The target was an acyl-CoA thioesterase from Acidobacteriota: MRAISCQVRVRYAETDAMGVAYYANYLTWFEVGRCDLLRQLGSSYRDIEHEDQIYLPVIEAHCRYKSPAHYDDVIEIKTTVTHPSRARIRFDYELARLEDRTVVATGSTLHVATTRDGKICKLPKRLTELFA

The starting design was a 72-residue minibinder: SEAERRLRGARAEFNPATGNLTLLLRFEGGRFAYLAYDAREREMRVRFSAPLTPEEKRFTLRNAQAAVRANR

Computed backbone of the complex, before any changes:
């Protein structure tokens, strides 16, 4: 399974005085998407950190803002995962307003596996199989 | 904030002709965040040194958005 989706509703607190969502919220919505993808695959960041003894810090993020999101929009977050190397995971995101299917943003995050002391390490086989 | 307390340097370059912004924030311990905003394409790219705290990441994004808005 390579793609899953979930939904968020834009809250008033996530918008400026014009009713337009702040840029930072899109990266938060990316986080919602990848956390949900892990959960639907039967895992979670908590499981990975506790069971596999690794962290997956974000080292790069990209967001392209295509159309504004407004208060009370329902945004579908479609998330996909790949592992481009033995130590890296990439998530890709497409955010669309559910009502009219307008793509509001796209983006990606790149993560590197690290040990608890910060050294880059290989993804556990459990994770590479989970993402296959 | 804790992120401000740990901040050791900041450099921003704004191009008023394009609206483009680059932002480099240096935190204690040699850690950093680098952000480039392309106004024409409405794209933001960020690189983080590991390990930045979630608060430091949020601080970086807030400063970037404030800078973009202030220079429109």
């Amino acid at each position: 399974m390579r793609a899953i989706s979930c939904q968020v509703r834009v809250r008033y607190a996530e918008t400026d005085a014009m009713g337009v969502a702040y840029y930072a919220n899109y990266l938060t919505w990316f986080e919602v998407g990848r956390c949900d993808l892990l959960r639907q695959l039967g895992s979670s960041y908590r499981d990975i950190e506790h069971e596999d003894q690794i962290y997956l810090p974000v080292i790069e993020a990209h967001c392209r803002y295509k159309s504004p999101a407004h208060y009370d929009d329902v945004i579908e977050i479609k998330t996909t995962v790949t592992h481009p190397s033995r130590a890296r995971i990439r998530f890709d995101y497409e955010l669309a307003r559910l009502e009219d299917r307008t793509v509001v943003a796209t983006g990606s995050t790149l993560h590197v596996a690290t040990t608890r002391d910060g050294k880059i390490c290989k993804l556990p086989k459990r994770l590479t199989e989970l993402f296959a | 904030s804790e992120a401000e307390r740990r901040l050791r340097g900041a450099r921003a370059e704004f191009n008023p002709a394009t609206g483009n912004l680059t932002l480099l924030l240096r935190f204690e311990g040699g850690r950093f965040a680098y952000l480039a905003y392309d106004a024409r394409e409405r794209e933001m790219r960020v690189r983080f040194s590991a390990p930045l705290t979630p608060e430091e990441k949020r601080f970086t994004l807030r400063n970037a958005q404030a800078a973009v808005r202030a220079n429109r």

The site centred on a target strand running from Ile59 to Tyr65, with which the binder's fourth strand paired through backbone hydrogen bonds. Alongside, the binder's second helix lay against target Tyr22, Tyr23, Ala24 and Leu27. All structures and outcomes here are computed predictions, plausible but untested by experiment.

Each round edited the best design so far, called the reference.

## Round 1: M44V/Q65M

M44V/Q65M was predicted to underperform the starting reference. Binder Met44, in the pairing strand, had rested against target Leu27 and Tyr65, while the helical Gln65 hydrogen-bonded to the backbone of target Tyr23. Valine has less reach and methionine cannot donate that bond, but the variant could not be placed reliably, and neither edit could be singled out.

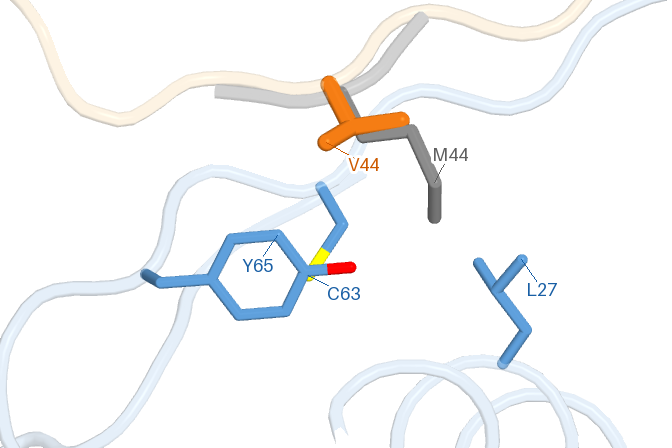
M44V near target Leu27, Cys63 and Tyr65, with the old side chain gray, the new one orange and target residues blue. The close-ups each come from a single predicted structure, whose polar contacts are dashed; only those that persist from model to model count as bonds in the text.

## Round 2: R42K

The predicted binding outlook for R42K was negative. Binder Arg42 had paired with target Tyr65 and hydrogen-bonded to the backbone of Lys66. Lysine keeps the charge, so arginine's broader, flat head may have mattered, though no dependable structure emerged to show it.

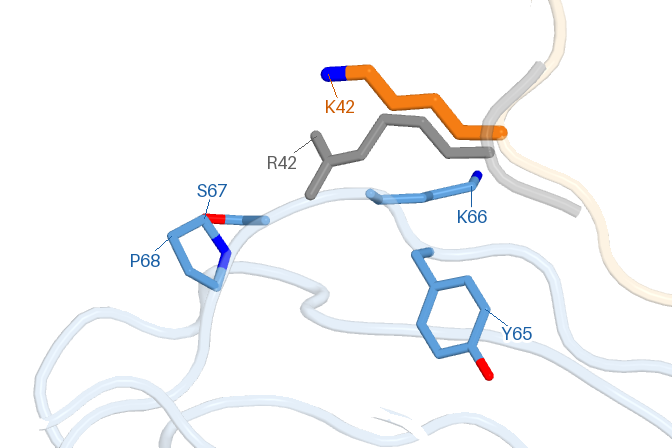
R42K near target Tyr65 and Lys66.

## Round 3: A50I

The model suggested that A50I raised affinity. In the binder loop after the pairing strand, Ala50 had touched only target Pro57, whereas isoleucine also reached Ile59, Val112 and Thr114, probably burying more nonpolar surface. The edit was kept.

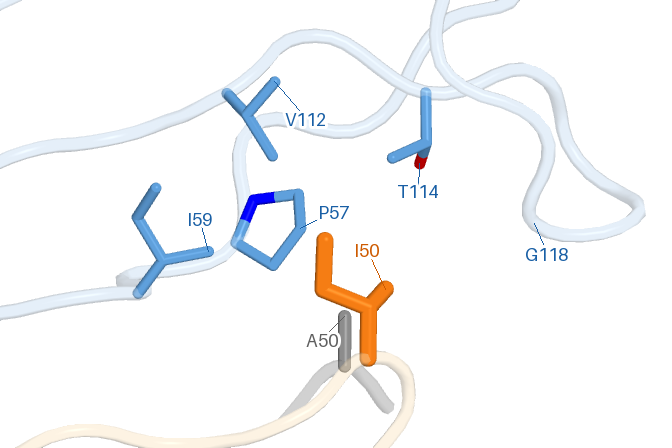
A50I among target Pro57, Ile59, Val112 and Thr114.

## Round 4: M44P/P54R

M44P/P54R made for a far worse predicted binder, with no trustworthy pose. Proline lacks an amide hydrogen and plausibly disrupted the backbone pairing of binder residue 44 with target Cys63. Binder Pro54, in the second helix, had made no lasting target contact, but its replacement may also have contributed.

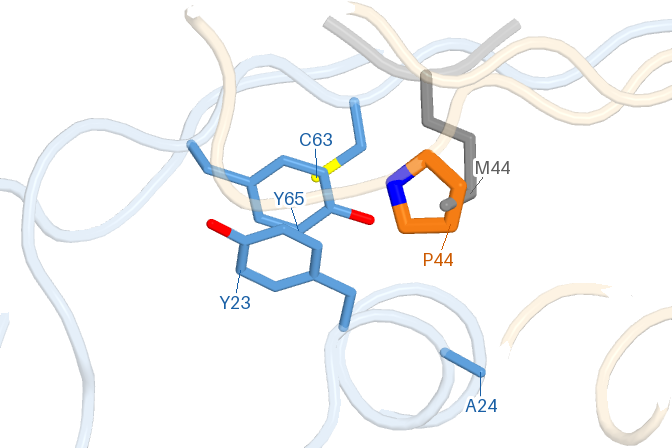
M44P laid onto the earlier design's pose, near target Cys63 and Tyr65.

## Round 5: Y37F/R47V

Y37F/R47V was computed to outperform the reference by a wide margin. In the binder's third strand, Phe37 lay against target Tyr23 and Tyr65 as tyrosine had. Binder Val47 gave up a salt bridge to target Glu60 and only grazed the surface. Both edits were carried forward, their separate effects unresolved by this round.

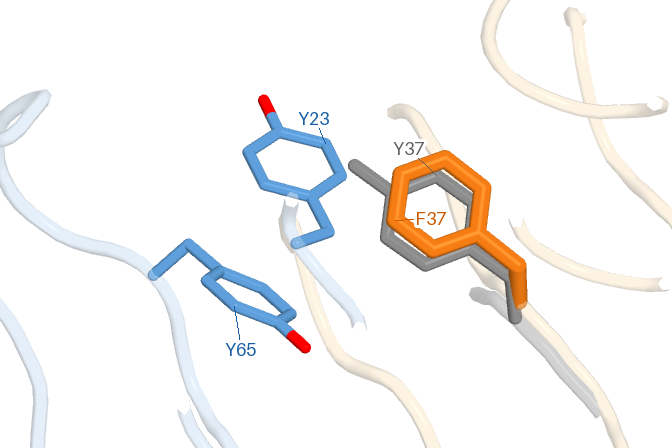
Y37F beside target Tyr23 and Tyr65.

## Round 6: V47R

For V47R, the modelled binding outlook was about neutral, and valine stayed. The restored arginine merely brushed target Ile59 and Glu60. This reversal pointed to Y37F as the source of the preceding gain, perhaps because phenylalanine avoided burying a hydroxyl among aromatic rings.

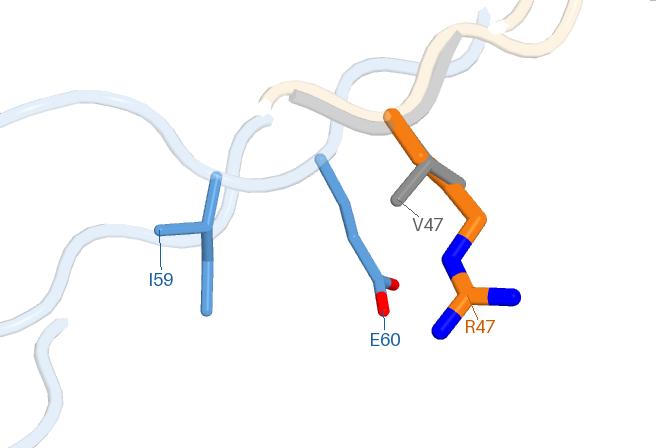
V47R beside target Ile59 and Glu60.

## Round 7: P51R

P51R left predicted affinity higher than before and joined the reference. Binder Pro51 had made no stable contact from its loop, whereas arginine hydrogen-bonded to the backbone of target Asp117 and lay against Gly118. Binder Lys57 also gained a bond to the backbone of target Val58. Long hydrogen-bond donors seemed to suit these exposed backbone groups.

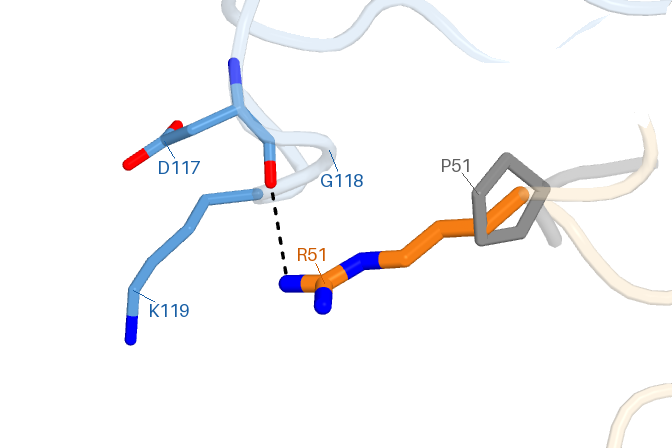
P51R near target Asp117, Gly118 and Lys119.

## Round 8: V47R

Repeated on the new reference, V47R made for an essentially unchanged binder in the model. Arginine now leaned on target Glu60 without forming a salt bridge, and valine was again retained.

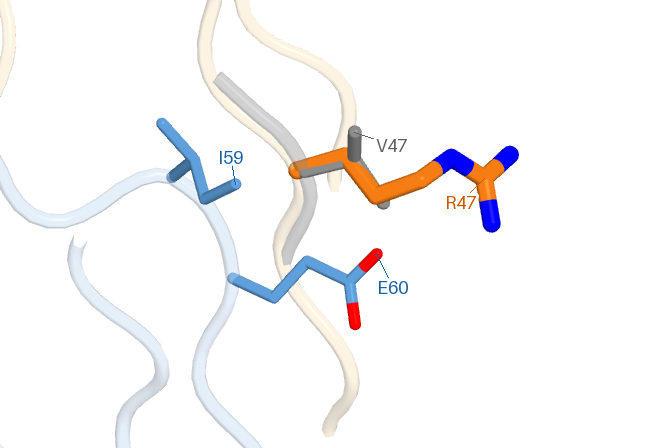
V47R with target Ile59 and Glu60.

## Round 9: E41S

E41S fell short of the reference in predicted binding. Binder Glu41, in the loop before the pairing strand, had formed a salt bridge with target Arg64. The short, neutral serine scarcely reached that residue, so lost charge pairing was a likely cause.

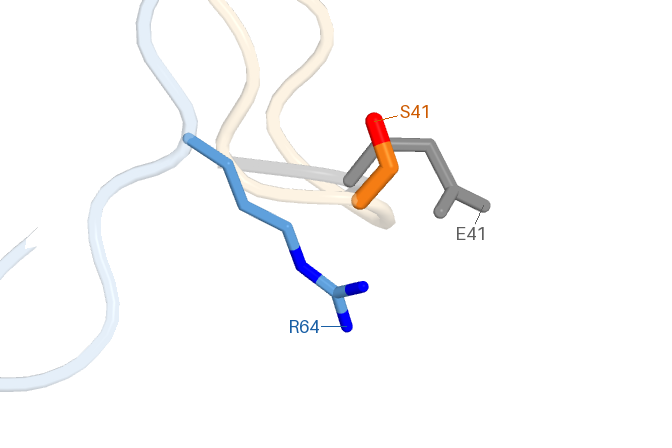
E41S beside target Arg64.

## Round 10: E43F

The expected effect of E43F on binding was roughly neutral, and it was not kept. On the binder's pairing strand, Glu43 had hydrogen-bonded to target His62 and formed a salt bridge with Arg64. Phenylalanine instead covered His62, Cys63 and Arg64. That packing, with a new bridge from binder Arg45 to target Glu60, may have offset the lost polar contacts, which included binder Glu41's bridge.

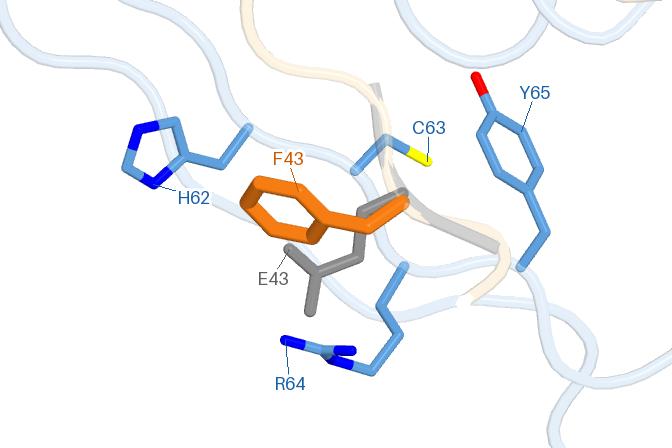
E43F near target His62, Cys63 and Arg64.

## Round 11: R42V/M44Q

The model put affinity far lower after R42V/M44Q and gave no reliable placement. Binder Arg42 and Met44 had both packed against target Tyr65. Shortening one and making the other polar may have undermined that packing, although their shares could not be separated.

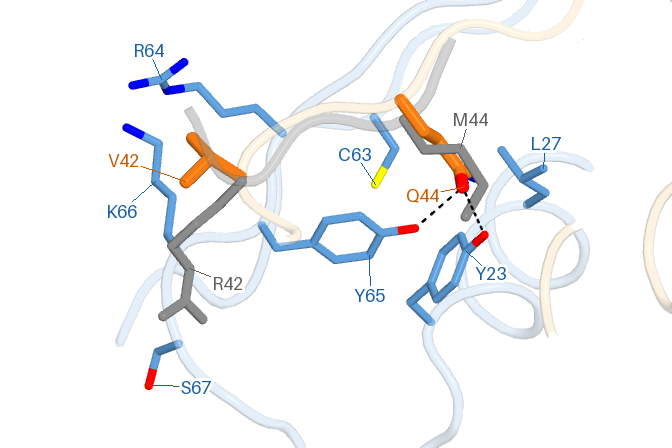
R42V/M44Q near target Leu27, Cys63, Tyr65 and Lys66.

## Round 12: F48I

F48I made for a much poorer predicted binder. Like Phe48 in the binder's pairing strand, isoleucine touched target Val58 and held the backbone bond to Ile59, although binder Lys57 lost its bond to Val58. These modest changes did not explain so large a drop, and the ring's shape may have mattered.

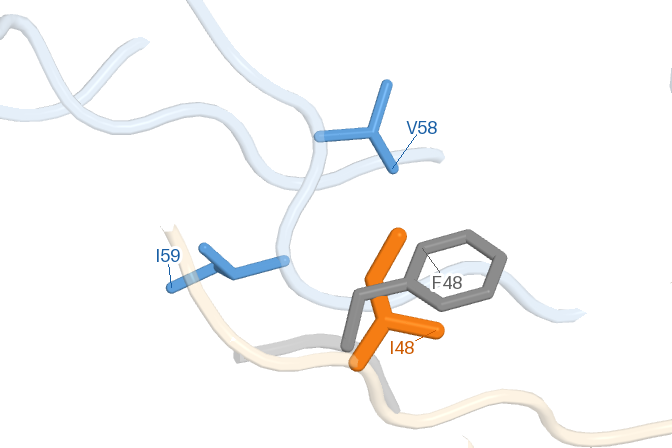
F48I beside target Val58 and Ile59.

## Round 13: E43S/I50A

E43S/I50A was computed to trail the reference by a large margin. Binder Ser43 lost the polar bonds to target His62 and Arg64, and Ala50 no longer reached target Val112 and Ile120. The loss at position 50 fitted round 3, but this pair alone could not apportion the effect.

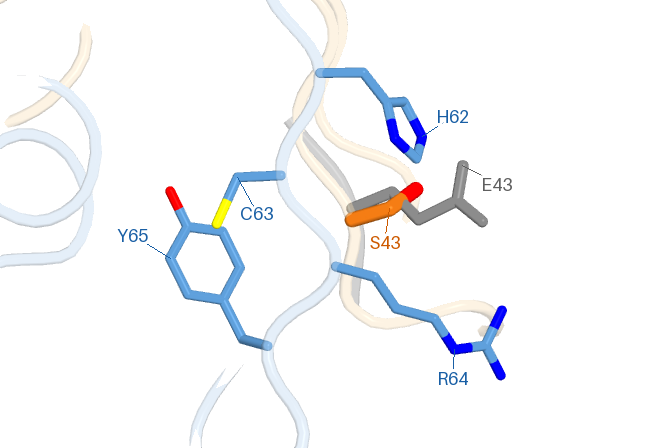
E43S near target His62 and Arg64.

## Round 14: E43R

The predicted binding outlook for E43R was strongly negative. The edit replaced the binder's salt bridge to target Arg64 with a nearby positive charge, and binder Arg51 and Lys57 also lost contacts. Since uncharged phenylalanine had been tolerated, repulsion seemed a better explanation than the missing bridge.

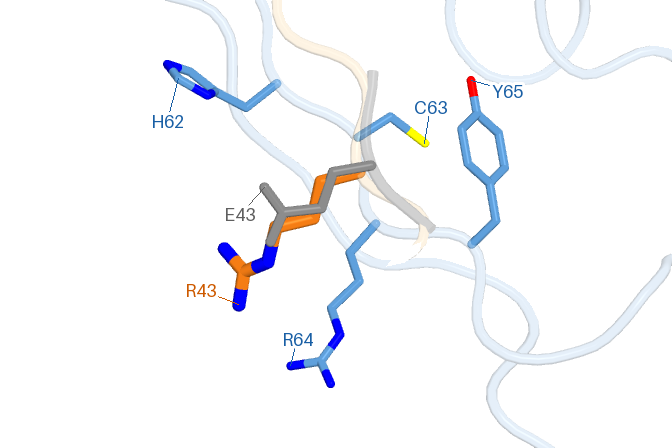
E43R near target His62 and Arg64.

## Round 15: V68L

The model suggested that V68L increased affinity, and the edit was adopted. In the binder's second helix, both side chains only skimmed target Tyr23, so direct contact did not explain the gain. Nearby binder Gln65 acquired hydrogen bonds to the backbone of target Tyr23 and Ala24, possibly reflecting a better-seated helix.

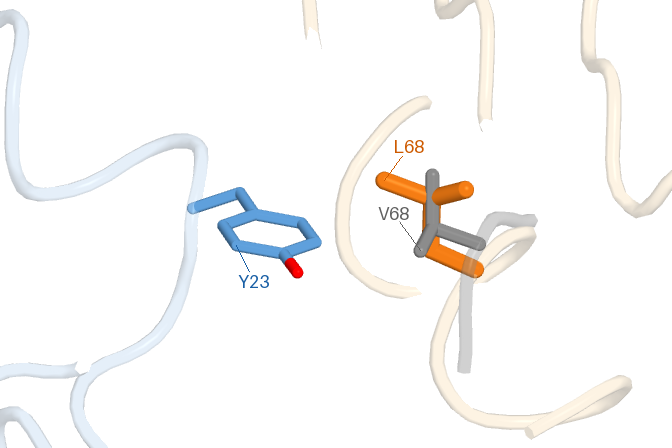
V68L beside target Tyr23.

## Round 16: E43S

E43S alone made for a comparable predicted binder, and glutamate remained. Serine gave up the bonds to target His62 and Arg64 and hardly touched that strand. Those bonds therefore appeared dispensable, implicating I50A in round 13, albeit on a slightly different reference.

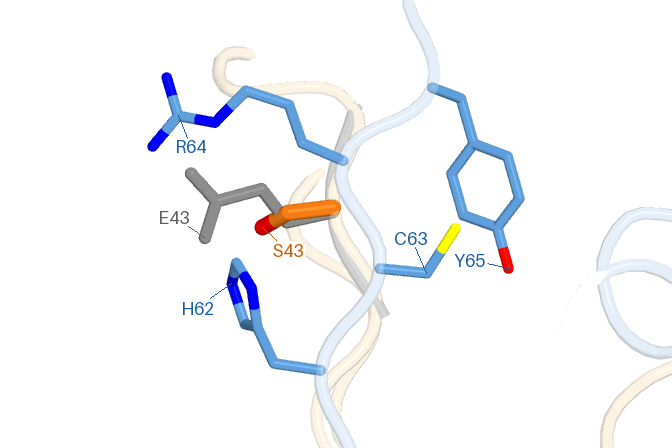
E43S along target His62, Cys63, Arg64 and Tyr65.

## Round 17: I50Y

I50Y roughly matched the reference in predicted binding and was not adopted. Binder Tyr50 preserved contact with target Val112 and Ile120, added Thr114 and hydrogen-bonded to the backbone of Gly118, while binder Arg42 lost a bond to target Tyr23. Covering the nonpolar patch seemed to be what counted, and isoleucine already did so.

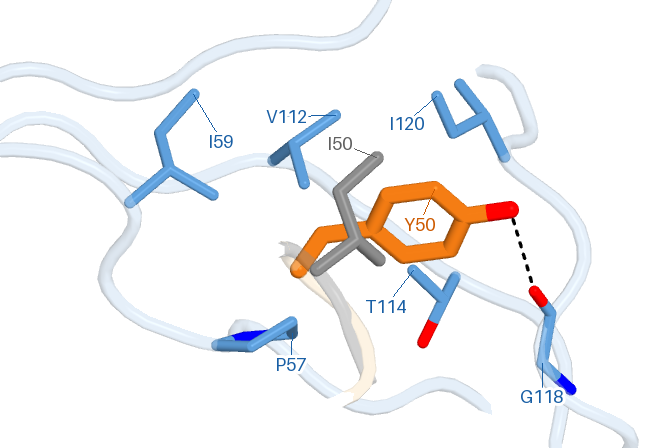
I50Y among target Val112, Thr114, Gly118 and Ile120.

## The final design and its interface

The best design came from round 15, carried Y37F/R47V/A50I/P51R/V68L and was predicted to bind far better than the start, with a confidently modelled interface: SEAERRLRGARAEFNPATGNLTLLLRFEGGRFAYLAFDAREREMRVVFSIRLTPEEKRFTLRNAQAALRANR

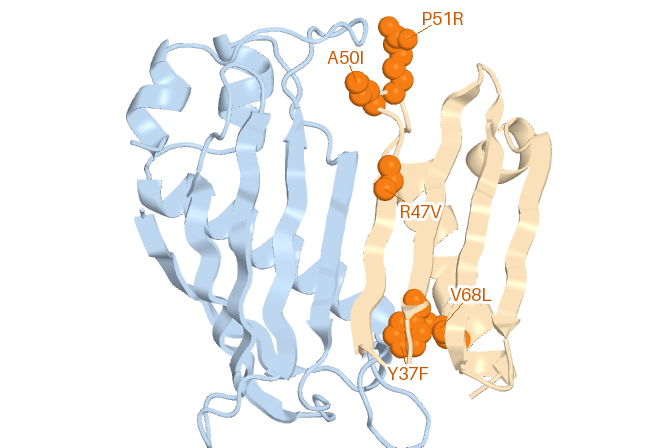
The final complex, with the target pale blue, the binder pale orange and side chains that differ from the start as orange spheres.

The predictions favored a binder strand paired with target Ile59 to Tyr65 through binder positions 42, 44, 46 and 48, occupied by arginine, methionine, valine and phenylalanine. Around it they preferred Phe37 against the target's tyrosines, a large hydrophobic or aromatic residue at 50, Arg51 reaching the target loop at Gly118, and an acidic residue at 41. On the binder helix, Leu68 was preferred to valine, alongside a Gln65 that bonded to the target backbone.

Binder position 47 accepted valine or arginine, and 43 accepted glutamate, serine or phenylalanine. The predictions argued against positive charge at 43, lysine at 42, isoleucine at 48 and alanine at 50. Every replacement of Met44 also fared worse, although each came with a second edit.